# Reshaping a nanobody against a CarD family regulator

A lysine sits on a loop of the target, a CarD family transcriptional regulator, with an aspartate next door and nonpolar side chains nearby. The starting nanobody meets it with both a salt bridge and a backbone hydrogen bond.

Target sequence: MSKAKKPDFRPNEFVVYPAHGVGQIVRIEKQEIAGLELELFVISFEKDKMTLRVPTDKAVVVGMRPLSSPDVVSKAMATLKGKARVKKAMWSRRAQEYEQKINSGDLIAIAEVVRDLHRADDQREQSYSERQLYEQALERLTREIGAISGEDEASAQAQIDSVLTSRKPAAA

Starting nanobody: EVQLVESGGGQVETGGSLRLSCQASGSIFPFFLMAWFRQRPGKEREFVATIDGLRPKITYGSSVKGRFTISRDNAKSTVYLQMNSLKPEDTAVYYCYAWDAESESWGQGTQVTVSS

The structures and binding changes here are computational predictions, not observations. Numbering runs sequentially along each chain, without an antibody scheme.

That lysine is the target's K58, and its partners are the binder's D52 and F31. Binder R55 pairs with target D57, while W99 lies across target I33, L38, R53 and P55. The binder's framework and T50 cover the target's A34 loop. Every change below is made to the parent, the best nanobody so far.

## D52V+Y97S+D100G

The short version for D52V+Y97S+D100G: predicted binding is worse. In the parent, D52 pairs with target K58, Y97 rests on target A34, and D100 has no lasting contact. Removing a salt bridge and an aromatic ring together could explain the loss, but the variant cannot be placed reliably.

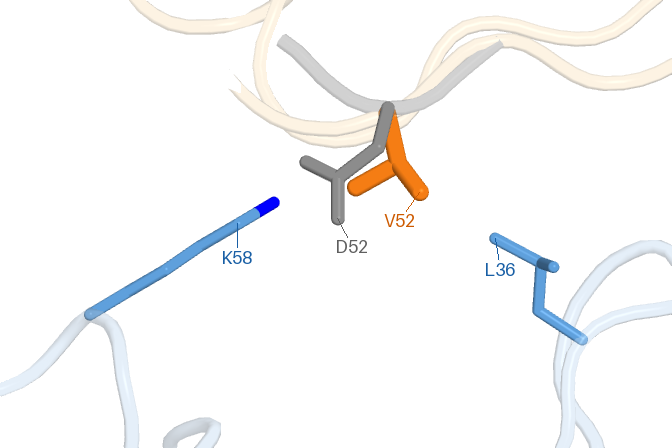
D52V overlaid on the parent's pose near target L36 and K58, with the old side chain gray, the new one orange and target residues blue. Here and below, any dashes link polar atoms that lie close in one sampled model; the text counts only contacts that most of the models share.

## T50D+L54R

Relative to the parent, T50D+L54R reduces predicted binding. T50 hydrogen-bonds to the target's A34 backbone, and L54 leans on target K58 and V61. The variant's pose is uncertain, though both changes put charge against largely nonpolar surface, and the arginine would also face a lysine.

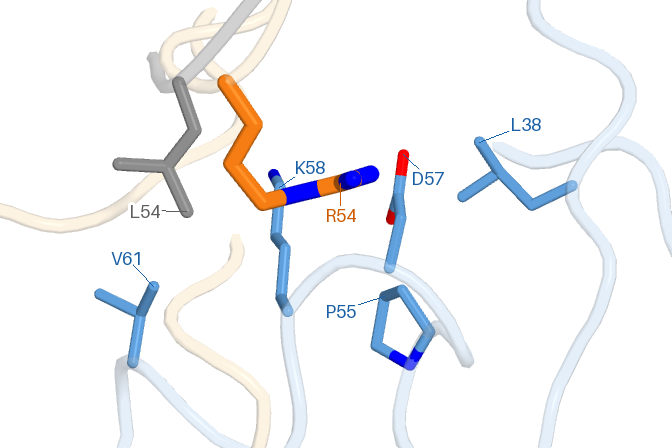
L54R overlaid on the parent's pose, beside target P55, D57, K58 and V61.

## R55Y+E102S

If R55Y+E102S is tested, it is expected to come out ahead of the parent. Y55 gives up the salt bridge to target D57 and only grazes D57, K58 and V61. S102 loses the hydrogen bond to target H20 and just brushes target L52. These thinner contacts do not explain the gain. Both changes carry forward.

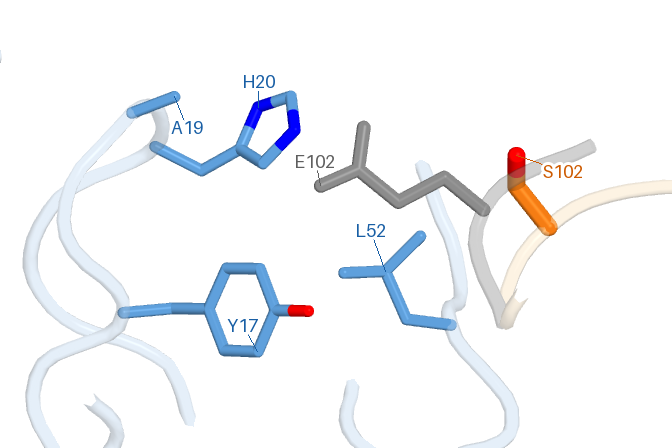
E102S beside target Y17, H20 and L52.

## L54I+A101Y+S102T

The modelled outcome of L54I+A101Y+S102T is a large loss. The parent's L54 touches target V61, and S102 skims target L52. Binder A101 makes a backbone-to-backbone hydrogen bond with target R53 and sits against target V54. A tyrosine may not fit so close to a strand, but no dependable pose emerges to confirm that.

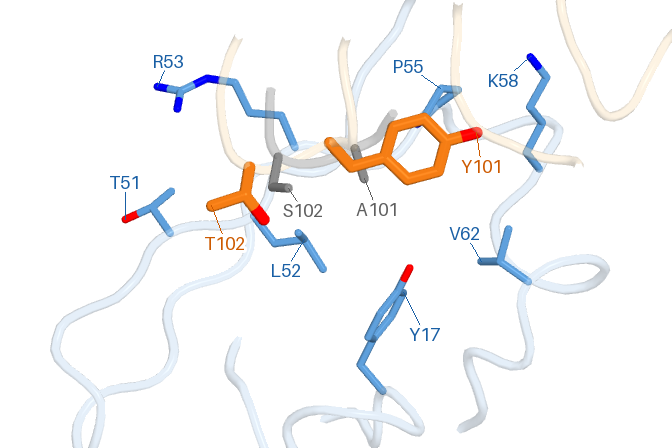
A101Y and S102T near target T51, L52 and R53.

## L54V+W99F

Predicted affinity after L54V+W99F stands far above the parent's. The binder's V54 reaches target K58 as well as V61, and F99 keeps all the tryptophan's partners: target I33, L38, L40, R53 and P55. Binder F32 now settles on target V54 and P55, and binder E104 pairs with target R53, although a few packing contacts are lost elsewhere. The smaller side chains may together let the loops seat better. This becomes the parent.

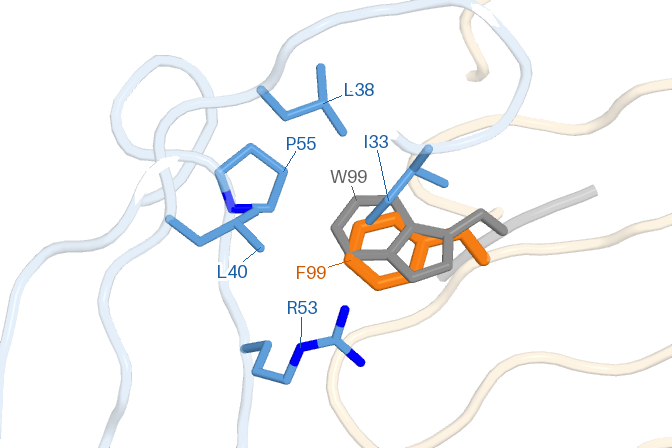
W99F among target I33, L38, L40, R53 and P55.

## A35K+D52G+Y97I

A35K+D52G+Y97I is predicted to bind much worse. It removes D52's salt bridge to target K58, takes the Y97 ring off target I33 and A34, and puts a long, charged side chain where A35 just reaches target A34. Any of these could hurt, and the model finds no convincing placement.

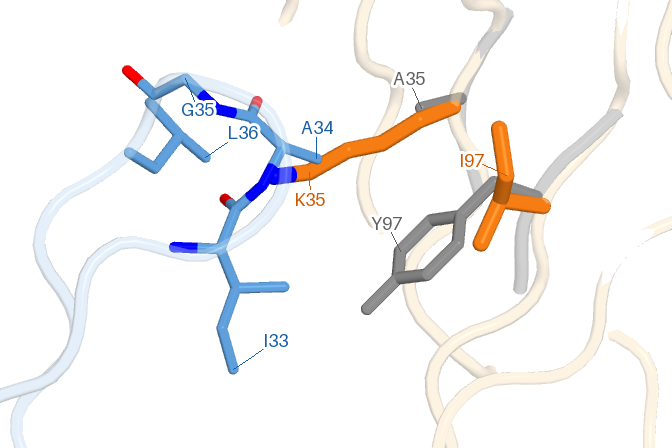
Y97I and A35K overlaid on the parent's pose, beside target I33 through L36.

## F29S+P30D+G53L

What F29S+P30D+G53L does to predicted binding is improve it. None of these positions holds a stable target contact before or after. Elsewhere, binder T50 gains packing on target A34, and binder Y55 on target D57, so the effect may come indirectly through loop shape. All three changes stay.

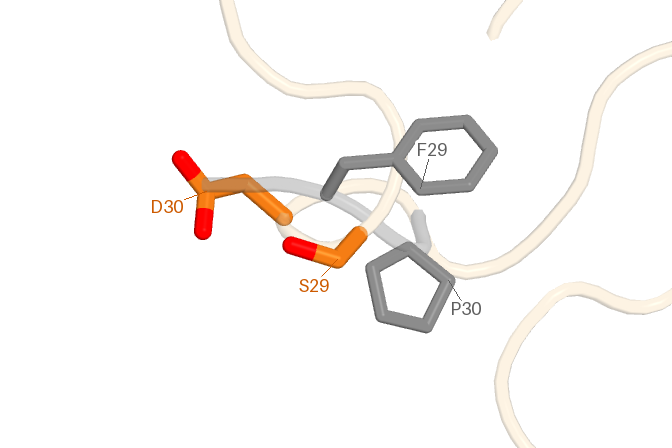
F29S and P30D, with no target residue close enough to draw.

## Y55H+Y97R+S102T

Put to the test, Y55H+Y97R+S102T is expected to fall far behind the parent. By now Y55 hydrogen-bonds to the target's D57 backbone and lies against D57, K58 and V61, whereas histidine keeps only V61. R97 loses target I33 and scarcely reaches A34, and binder F32 loses its backbone hydrogen bond to target K58. T102 makes firmer contact with target L52, apparently too little to compensate.

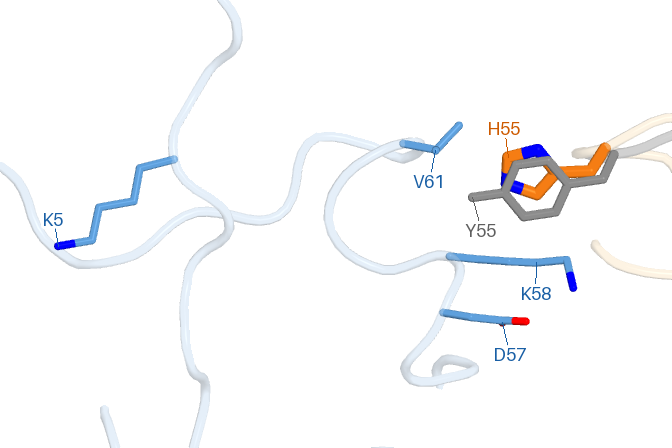
Y55H beside target D57, K58 and V61.

## D52L+S102D

For engagement of the target, D52L+S102D is a large computed loss. The binder's L52 touches target L36 but cannot replace the salt bridge to K58, while D102 presses a carboxylate against the target's nonpolar L52. Binder Y55 also lets go of target D57, and F99 of target L38. Every design replacing D52 has fared worse, suggesting its charge matters, though none changes it alone.

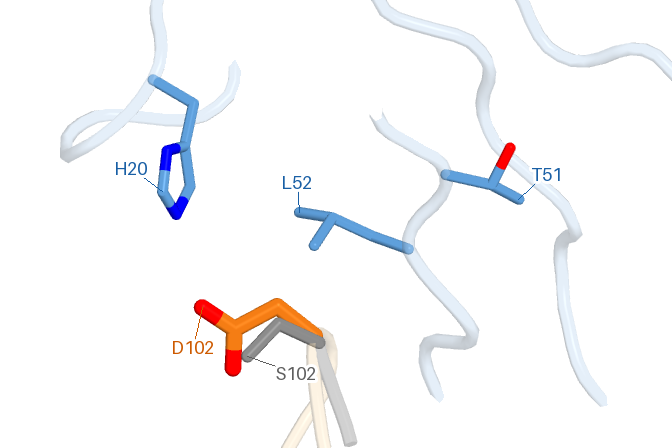
S102D near target H20, T51 and L52.

## L33F+T59I+F99E

With L33F+T59I+F99E, expected affinity falls far below the parent's. Binder F33 extends its reach from target I33 to A34 and L36, while I59 loosens the contact with L36. E99 abandons target L38, L40 and P55 and hardly meets I33, and the salt bridge from binder E104 to target R53 disappears. A carboxylate on that greasy patch is the likeliest culprit.

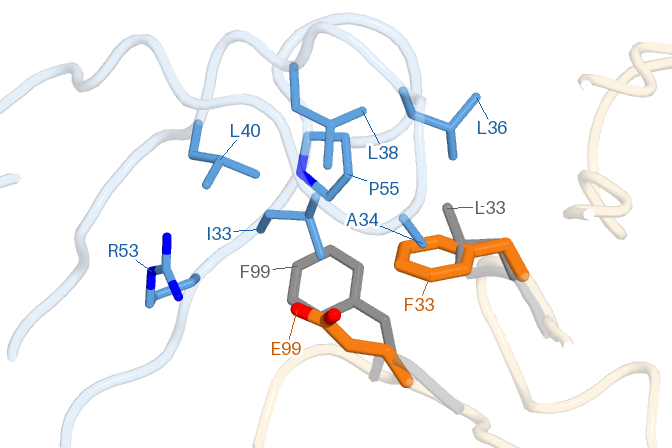
F99E and L33F facing target I33, L36, L38, L40 and P55.

## F32E+L33I

The short version for F32E+L33I: predicted binding is far weaker. F32 covers target V54, P55, K58 and V62 and makes a backbone hydrogen bond to K58. Glutamate keeps none of this, despite the nearby lysine, which suggests the spot needs nonpolar bulk. The binder's residue 33 shifts from target I33 to L36, and contacts with target V61 and L40 also slip.

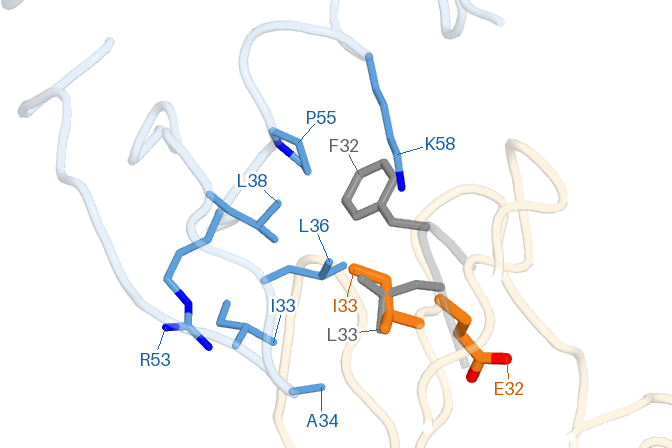
F32E and L33I near target I33, L36, P55 and K58.

## L33W+E104L

Against the parent, L33W+E104L sharply reduces modelled binding. Tryptophan may crowd the place where L33 meets target I33, and leucine cannot keep E104's salt bridge to target R53. With no trustworthy pose, both explanations remain tentative.

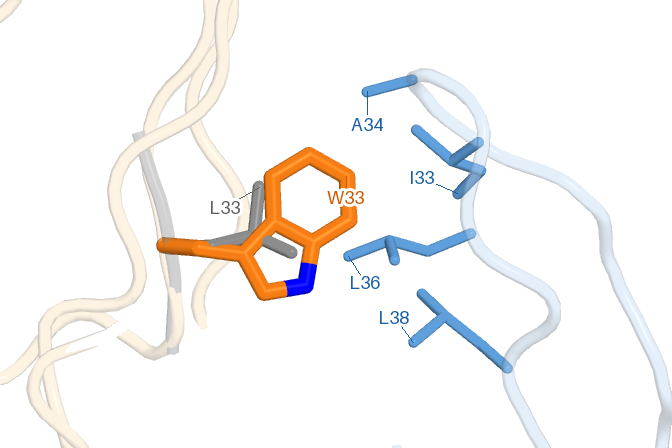
L33W beside target I33, A34, L36 and L38.

## I28L+F31L+D100S

If tested, I28L+F31L+D100S is expected to come out ahead. Binder positions 28 and 31 have no persistent target contact before or after, and S100 skims target R53 as the aspartate does. However, binder D30 now hydrogen-bonds to target Y17 and lies against Y17 and V62, while binder F32 loses its backbone bond to target K58. A repositioned CDR1 may account for the gain. These changes join the parent.

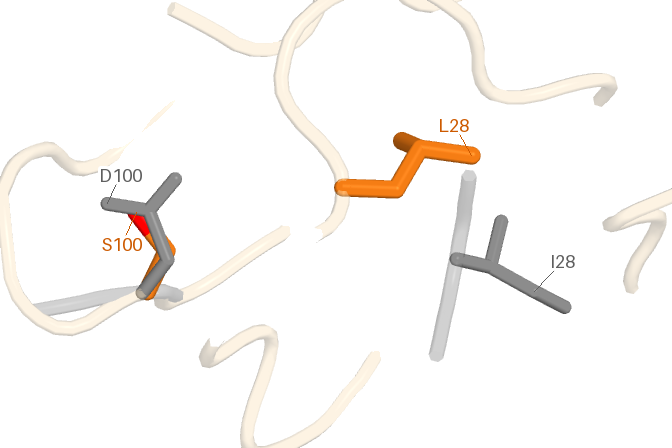
D100S and I28L, with no target residue within drawing range.

## D30Y+T59P

The predicted outcome of D30Y+T59P is a loss. Y30 still touches target Y17 but gives up the hydrogen bond and the contact with target V62. P59 keeps threonine's contact with target L36, although proline could strain the backbone, so the lost bond may be only part of the cause.

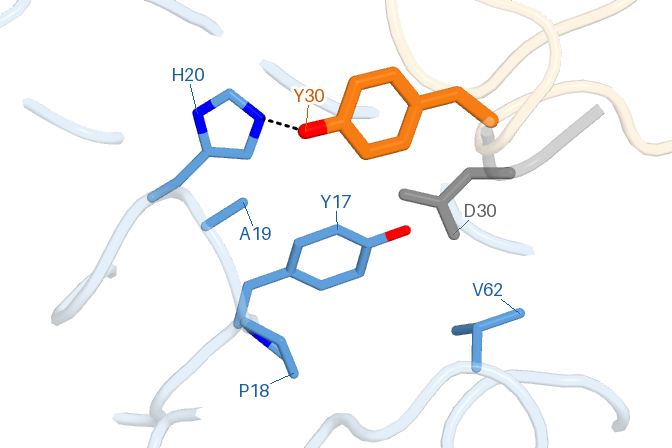
D30Y beside target Y17, H20 and V62.

## T50V+F99M

Computed affinity after T50V+F99M stands far below the parent's. Valine lacks the hydroxyl that bonds to the target's A34 backbone and keeps only L36. Methionine holds target L38 and L40 but misses I33, R53 and P55, suggesting that a ring spans this patch better. Binder D52 also ends up near the like-charged target D57.

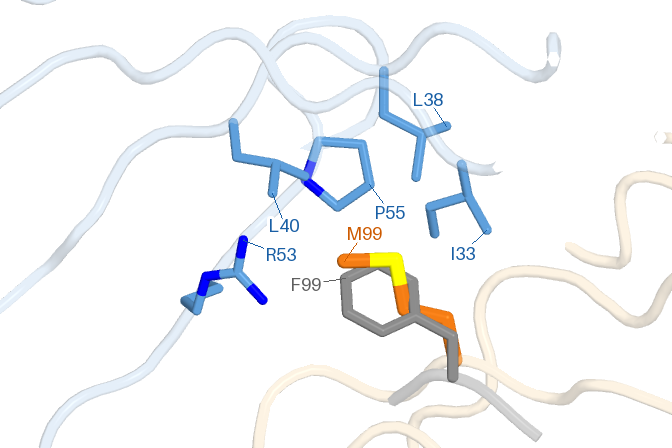
F99M among target I33, L38, L40, R53 and P55.

## What the target wants

The best design is I28L+F29S+P30D+F31L+G53L+L54V+R55Y+W99F+D100S+E102S. It has a confidently modelled interface and is predicted to bind far better than the start.

Final nanobody: EVQLVESGGGQVETGGSLRLSCQASGSLSDLFLMAWFRQRPGKEREFVATIDLVYPKITYGSSVKGRFTISRDNAKSTVYLQMNSLKPEDTAVYYCYAFSASSESWGQGTQVTVSS

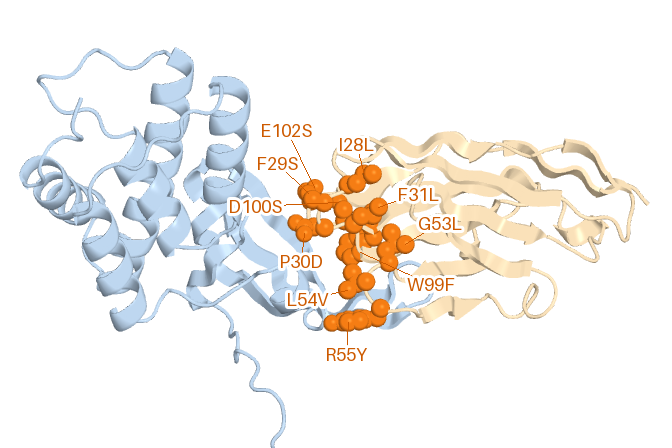
The final complex, with the target pale blue, the binder pale orange and side chains that differ from the start as orange spheres.

Because the changes come in groups, individual preferences are inferences. The predictions favor aromatic rings at four binder positions: F99 over target I33, L38, L40, R53 and P55; F32 on target V54, P55 and K58; Y97 on target I33 and A34; and Y55 along target D57, K58 and V61. Framework F37 and F47 cover the target's A34 loop, and T59 meets target L36.

Around this packing, the predictions favor acids at binder 52 and 104, facing target K58 and R53, and hydrogen bonds from binder T50 to the target's A34 backbone and from D30 to target Y17. Small residues suit binder positions 54, 101 and 102, with A101 pairing its backbone with target R53.

The predictions argue against putting charge on the nonpolar patches, removing those acids or the T50 hydroxyl, and adding bulk at binder positions 33 or 101.